The surface this binder covers on glycine cleavage system protein H, from a Gammaproteobacteria bacterium, is a patchwork of short helices, strands and loops, with greasy side chains lying among polar and charged ones. The structures and binding effects that follow all come from computation; none was measured.

The target: MPDRHSWLPSDRVYDSESYLWVKSEPDTEYLQVGIGSPAVESLGELAYLTLAEPGSQVVRGQSVGSMEAAKMTGDIVSPVSGTIVNRNESALENPRMVSTDPYGAGWLLAIEPLSWTTESSQLHDSDSLFELLPVDLRGQHNDA

The starting design, an 89-residue minibinder: SYRERIERVERKLRETEADERYQRAFRFVLQYLRESPGPESERRLAELEELAESGRIDSPEGRRILQRIKLQFYFVDPEKARRIRRRVR

Co-folded model of the target and the binder:
């Protein structure tokens, strides 16, 4: 059986609207944010990536960047509110790395959250996200 | 009918002041729905109908919902999505 944890790792949570992931860092109050595999697979290889600058204050649901790929373009919609404390400059220089390693080197933003206790209840662990996916997406992943 | 429901949403879209890029993306989604009837398409259309009925097509929420549905189409059948995208102006 395909390993859902490779597709949706269990060490982080997910936004069901955007398929972005959020992973808390154990030693800080910062959250790392990136693009989950369902969105990466949909977009294809990224050609351009923009991200808001460190120091920007952002609200959950606000666009904080954009992605341009061969199949489509889209906005990066923040899954959390807070202050951007870092962004992945390597990904800005080489957007392909977001497509090839979305859960590792392809991370996007680090955010110091403003309302994490409240907003974390709006996010889903990997099993919960999988259960929320439309049936036609779940079947397609078995051979992605 | 399913097609009439789609045409009603498209009429509401034309009444918005949304930029042409967004309107074209929305028309792509509606055209994909026309060519892909089925249970999941019914659910996606219902979401778009709710946006249209509540005047939220050109809202931050509406734009997020449209983008999610677009991602889903490219995930499910990228060849079909690409063909339809080329036909939609």
């Amino acid at each position: 059986m395909p390993d859902r944890h490779s597709w949706l790792p269990s060490d982080r949570v997910y936004d069901s609207e955007s398929y972005l992931w959020v992973k808390s860092e154990p030693d800080t109050e910062y959250l790392q944010v990136g693009i989950g595999s369902p969105a990466v697979e949909s977009l294809g290889e990224l050609a351009y990536l923009t991200l808001a600058e460190p120091g920007s204050q952002v609200v959950r649901g606000q666009s904080v960047g954009s992605m341009e790929a061969a199949k489509m373009t889209g906005d990066i919609v923040s899954p959390v509110s807070g202050t951007i404390v870092n962004r992945n400059e390597s990904a800005l220089e080489n957007p392909r790395m977001v497509s090839t390693d979305p859960y590792g080197a392809g991370w996007l933003l680090a955010i110091e959250p403003l309302s994490w206790t409240t907003e974390s209840s709006q996010l889903h662990d990997s099993d919960s996200l999988f259960e929320l996916l439309p049936v036609d997406l779940r079947g397609q992943h078995n051979d992605a | 009918s399913y097609r009439e429901r789609i045409e009603r949403v498209e009429r509401k879209l034309r009444e918005t002041e949304a930029d042409e890029r967004y309107q074209r993306a929305f028309r792509f989604v509606l055209q994909y729905l026309r060519e892909s009837p089925g249970p999941e398409s019914e659910r996606r259309l219902a979401e778009l109908e709710e946006l249209a009925e509540s005047g939220r097509i050109d809202s931050p929420e509406g734009r997020r919902i449209l983008q999610r549905i677009k991602l889903q189409f490219y995930f499910v059948d990228p060849e079909k999505a690409r063909r339809i995208r080329r036909r939609v102006r």

All mutations are in the binder, whose fourth helix makes most of the starting contacts. Each variant is built from and compared with the parent, the best design so far.

Problem: What do I65L and Q72A, both in the fourth helix, do to the starting design?

Solution: The variant ranks far worse, with no reliable pose. Binder I65 only grazed target E17, but Q72 hydrogen-bonded to target Y19 and lay against P134 and L137. Alanine cannot make that bond, a plausible cost, though I65L may contribute.

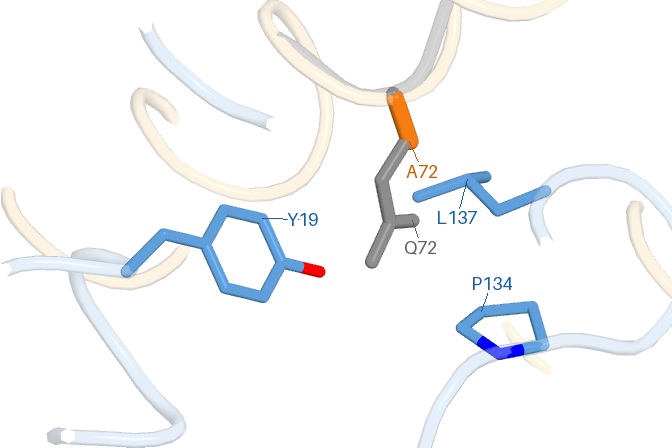
Q72A, laid onto the earlier pose, near target Y19, P134 and L137, with the old side chain gray, the new orange and target residues blue. These views use one predicted model apiece and draw its polar contacts as dashes; only those that persist from model to model count as bonds in the text.

Problem: How does the same helix take R64Q, K70D and Y74F?

Solution: The modelled interface deteriorates sharply, leaving the binder's placement uncertain. R64, K70 and Y74 had hydrogen-bonded to the target backbone at G61, T73 and K71, respectively. Shortening two donors and removing a hydroxyl could disrupt those bonds.

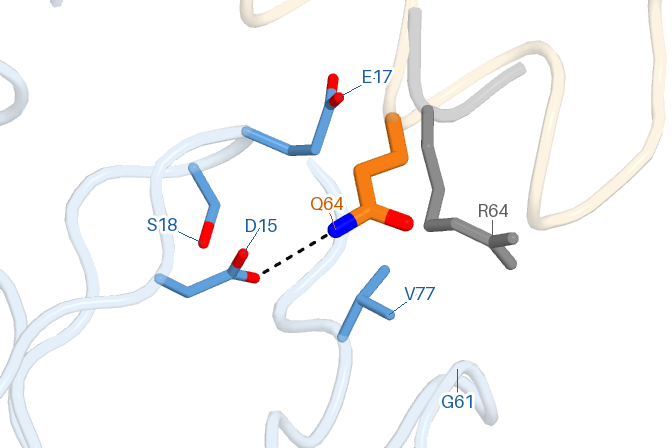
R64Q with target E17, G61 and V77.

Problem: What about L71Y and Y74L, with R82A in the fifth helix?

Solution: This variant ranks better and becomes the parent. The pose shifts, and Y71 keeps leucine's contact with target L43 while reaching S18, Y19 and A39 in place of S42 and M72. L74 settles against target S42 and L43, giving up tyrosine's hydrogen bond, and A82 rests on target K71. The broad ring at 71 may fill this partly greasy patch better, but the three mutations cannot be credited separately.

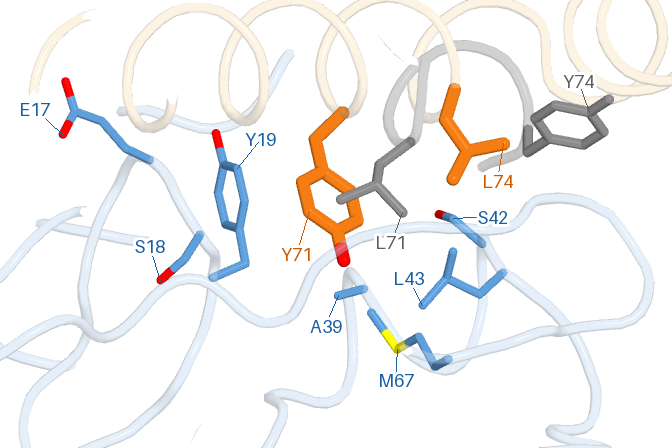
L71Y and Y74L among target S18, Y19, A39, S42 and L43.

Problem: Where do K70Q, F75L and V76L take the fourth helix?

Solution: The modelled interface improves, and all three are carried forward. Q70 retains lysine's contact with target M72. L75 covers less than phenylalanine did, touching target P38, E41 and L137, while L76 extends beyond valine's contact with P134 to D136 and L137. As the pose shifts, binder Y71 gains a backbone hydrogen bond to target S42. The paired leucines may share this nonpolar patch more comfortably.

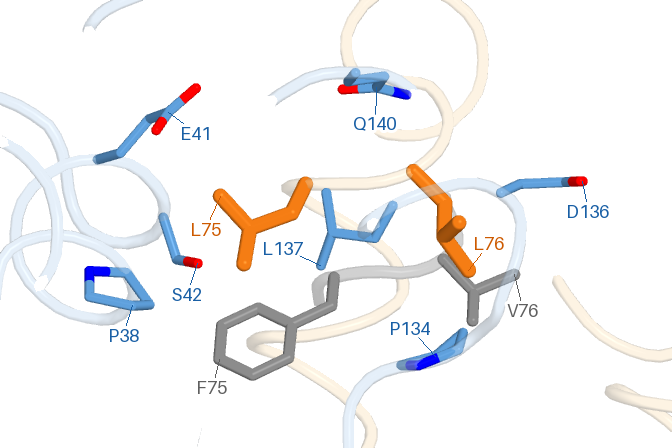
F75L and V76L beside target P38, E41, P134, D136 and L137.

Problem: What follows from R21I, E40H and L75I, spread over three helices?

Solution: The ranking falls steeply. I21 trades target T73 for G74, H40 leaves P134, and I75 keeps only L137. Hydrogen bonds to target S42 and Y19 also disappear. Isoleucine branches nearer the backbone than leucine and may fit less well here.

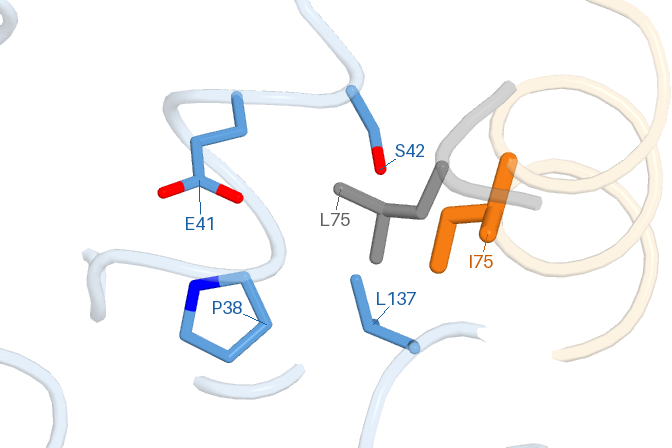
L75I with target P38, E41 and L137.

Problem: Suppose the fourth helix receives Q72D and L74F?

Solution: It ranks worse. D72 preserves glutamine's contacts with target Y19 and P134, and F74 adds target K71, but binder R68 loses its salt bridge to target E17. An extra negative charge near this acidic surface may be unwelcome, as may the larger ring.

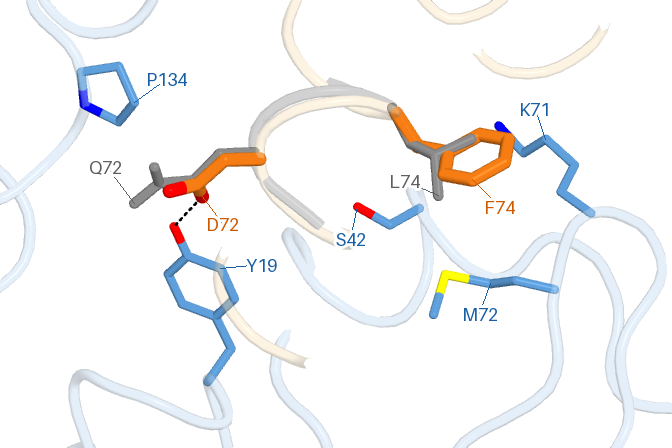
Q72D and L74F near target Y19, S42, K71, M72 and P134.

Problem: How do I65N, Y71F and L75Y fare together?

Solution: They rank far worse, and no dependable complex emerges. In the parent, Y71 spans target residues from S18 to M72, and L75 sits against P38, E41 and L137. Removing a hydroxyl, enlarging 75 or making the peripheral I65 polar could each matter.

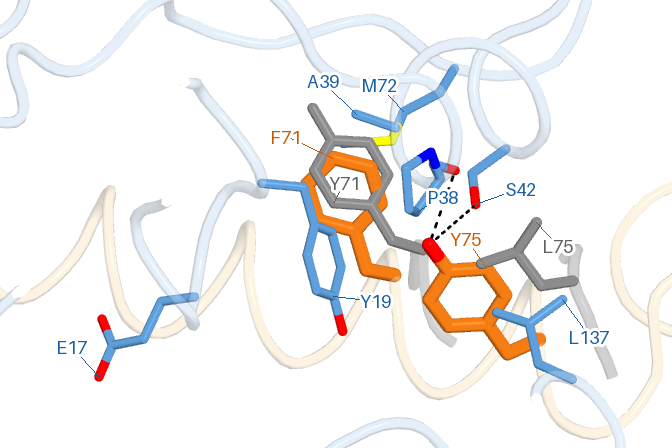
Y71F and L75Y with target Y19, P38, A39, S42 and L137.

Problem: What happens when three neighbours become L74M, L75I and L76S?

Solution: The modelled interface deteriorates greatly. In a shifted pose, M74 swaps target M72 for K71, I75 leaves P38 and E41 for Y19 and P134, and S76 has no lasting contact. Hydrogen bonds to target S42 and Y19 are lost again. Small, polar serine probably cannot replace leucine's cover over target P134 and L137.

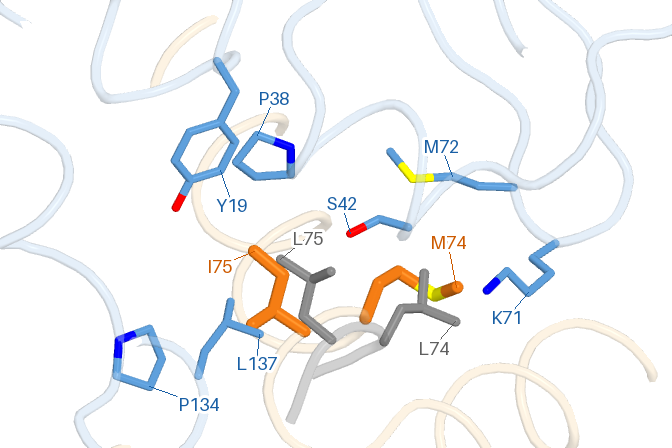
L74M and L75I among target Y19, P38, S42, K71 and P134.

Problem: What is the effect of Q67R with L75P?

Solution: The pair ranks far worse and yields no trustworthy pose. Q67 had hydrogen-bonded to the backbone of target D75, which longer arginine may not manage. Proline lacks a backbone NH and could distort the helix where L75 met target P38 and L137.

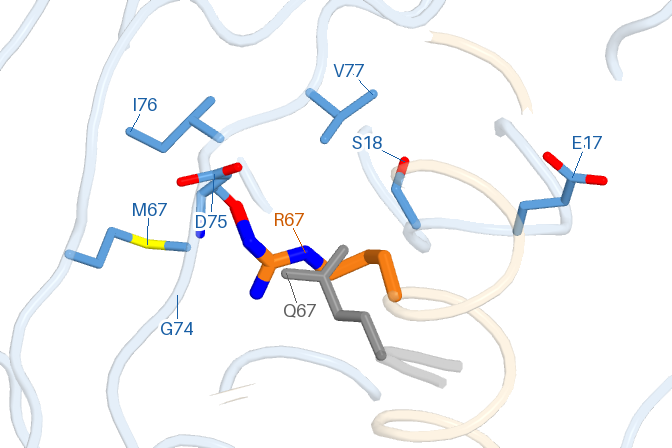
Q67R near target G74, D75 and V77.

Problem: And I65N with L75M?

Solution: This variant ranks worse. N65, like isoleucine, merely brushes target E17. Flexible M75 gives up target E41 and reaches Y19, L133 and P134, but the pose moves and binder Y71 loses its bond to target S42. Touching more residues need not mean a better fit.

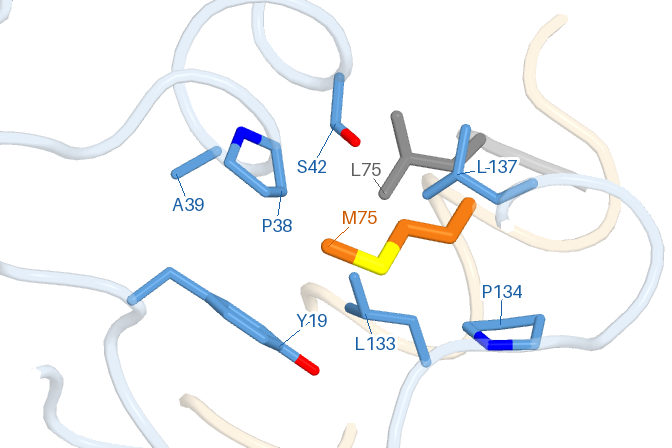
L75M with target Y19, P38, L133, P134 and L137.

Problem: What comes of R68N and Q70Y, with R85Q in the fifth helix?

Solution: A large drop in rank. N68 replaces arginine's salt bridge to target E17 with hydrogen bonds to Y19 and the backbone of S16 and E17. Y70 still touches target M72, but binder Y71 loses that contact, and Q85 gives up arginine's hold on target K71. These losses may outweigh the new bonds.

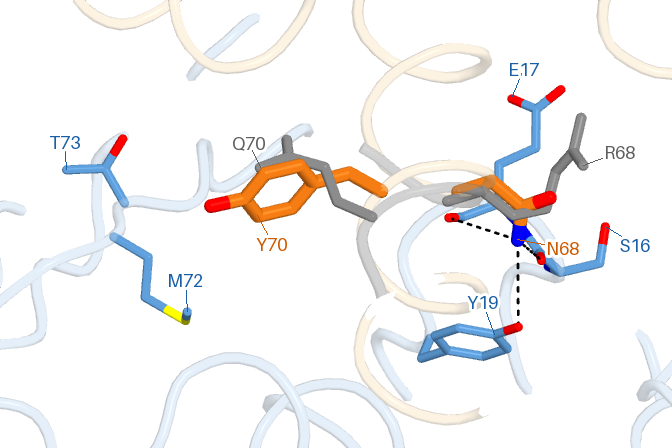
R68N and Q70Y beside target S16, E17, Y19 and M72.

Problem: What if R68N is paired with R21Y in the second helix?

Solution: The modelled interface improves, giving a new parent. N68 forms the same hydrogen bonds, its short amide apparently suiting this target loop. Y21 loses arginine's contact with target T73, while binder L74 gains target K71. R21Y may still contribute, but the comparison points to Q70Y or R85Q as the previous variant's liability.

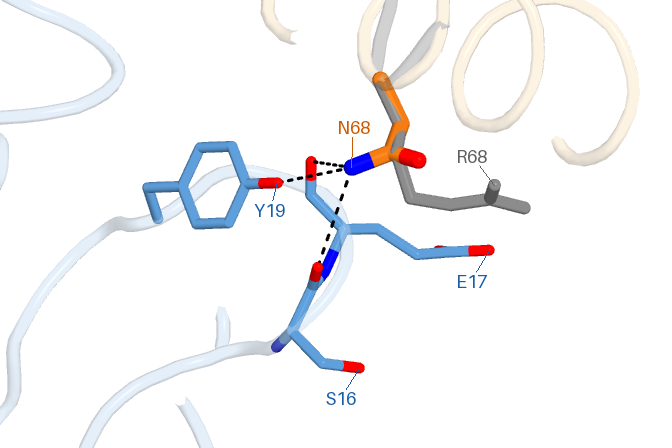
R68N with target S16, E17 and Y19.

Problem: How about S1G at the amino terminus, with R44Y and S54T in the third helix?

Solution: The variant ranks far worse. None of these positions touches the target steadily, before or after, so the contacts offer no explanation.

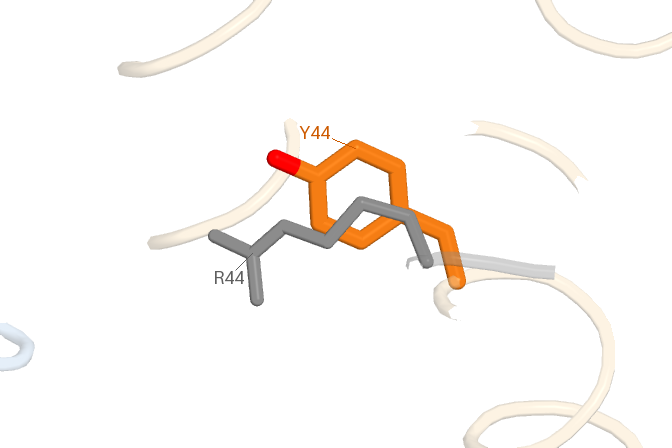
R44Y, with no target residue close enough to draw.

Problem: What do Y32F, R43A and F73V do, in the second, third and fourth helices?

Solution: The ranking is essentially unchanged, and the parent stays. None contacts the target steadily in either form. Elsewhere, binder R44 gains a salt bridge to target D136 while Q72 loses its bond to target Y19, changes that may offset each other.

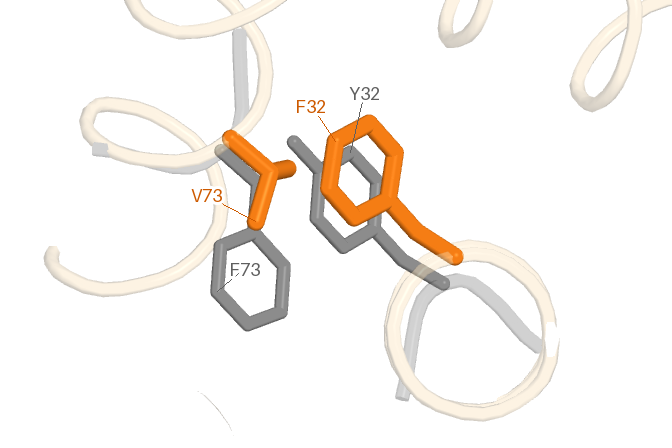
Y32F and F73V, with no target residue within drawing range.

Problem: Now take Q23R, in the second helix, with R44Y: what happens?

Solution: The modelled interface deteriorates badly. Neither position has a steady target contact, though binder L74 and R85 both lose target K71. Both variants carrying R44Y fall steeply, which casts suspicion on it without revealing a mechanism.

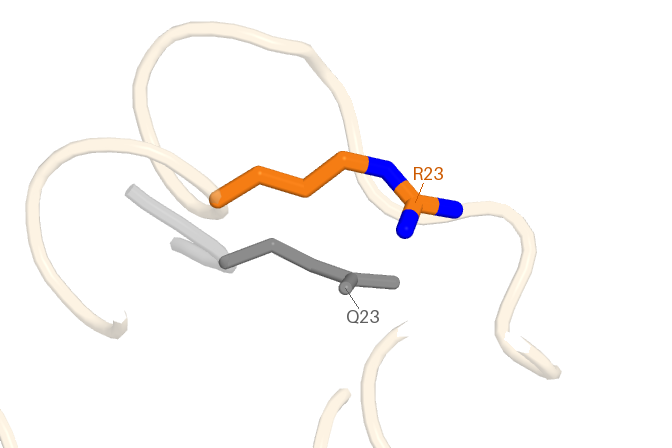
Q23R, with no target residue near enough to show.

Problem: How does S1G combine with R43A?

Solution: The combination ranks worse. Both positions stay clear of the target, and binder E40 slips off target P134, too little to explain the result with confidence.

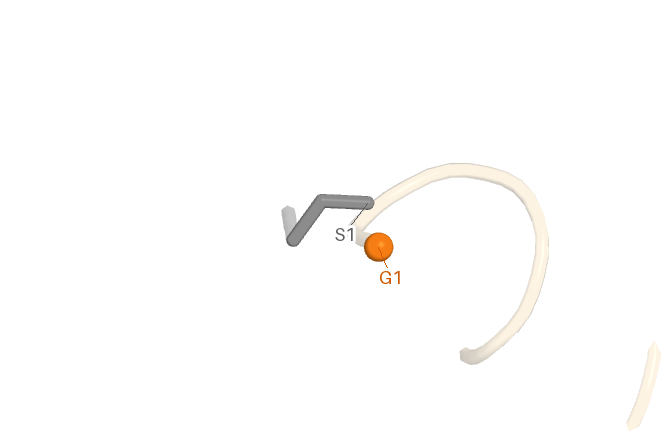
S1G, with no nearby target residue to draw.

Problem: What results from N68R, L74F and R85L?

Solution: The modelled interface deteriorates. R68 regains its salt bridge to target E17 but surrenders asparagine's hydrogen bonds, and binder R64 loses its own bridge to E17. F74 touches the same residues as leucine, while L85 scarcely reaches target K71. This fits a preference for asparagine at 68, without isolating it.

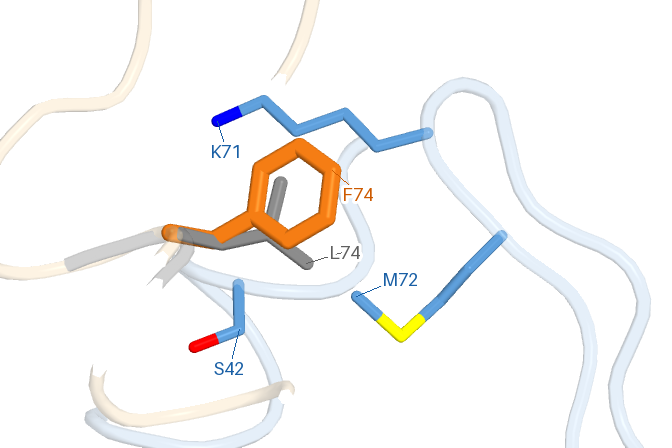
L74F against target S42, K71 and M72.

Problem: What do R64Y, N68V and Q72A do to the fourth helix?

Solution: They rank far worse, with no credible pose. The parent's side chains supplied a salt bridge to target E17 and hydrogen bonds to S16, E17 and Y19. The replacements probably cannot sustain that polar network.

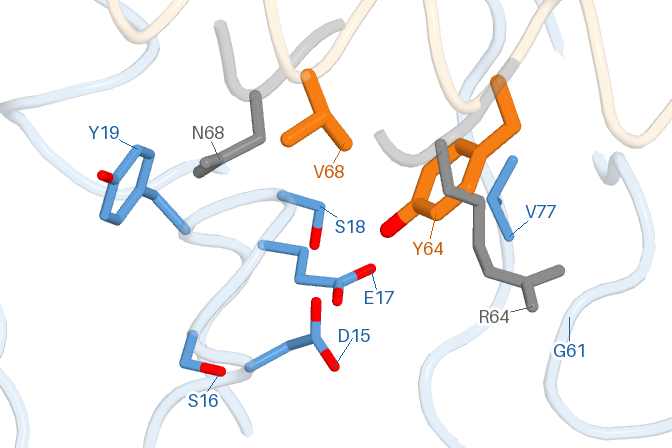
R64Y and N68V near target S16, E17, Y19 and G61.

The best design carries R21Y, R68N, K70Q, L71Y, Y74L, F75L, V76L and R82A. It ranks far better than the start, and its interface is predicted with confidence.

Its sequence: SYRERIERVERKLRETEADEYYQRAFRFVLQYLRESPGPESERRLAELEELAESGRIDSPEGRRILQNIQYQFLLLDPEKAARIRRRVR

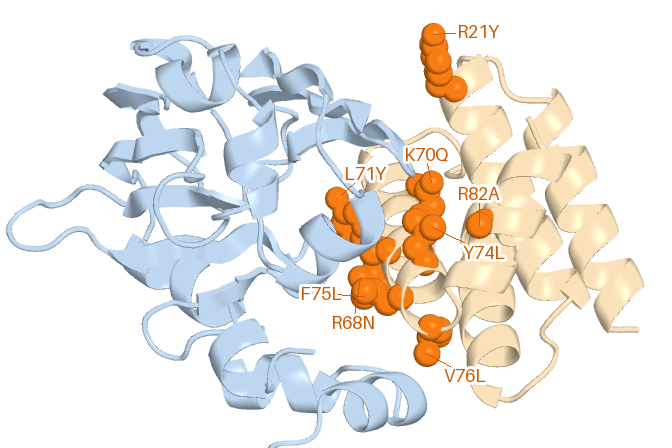
The final complex, with the target pale blue, the binder pale orange and side chains that differ from the start as orange spheres.

For this target, the predictions favor one helix carrying a nonpolar cluster beside precise polar contacts. Binder position 71 suits a tyrosine spread over target Y19, A39, L43 and M72. Leucines suit 74, against target S42 and M72, and 75 and 76, around target P38 and L137. The favored polar set is R64 bridging to target E17, Q67 bonding to the target D75 backbone, N68 to the S16 and E17 backbone, and both N68 and Q72 to target Y19. At the edges, binder E40, Q70 and R85 rest on target P134, M72 and K71, respectively.

The predictions disfavor variants that strip out those polar groups, replace leucine at 75, or put phenylalanine at 74, serine at 76 or tyrosine at 44. Every mutation came with others, so these preferences remain inferences from combinations.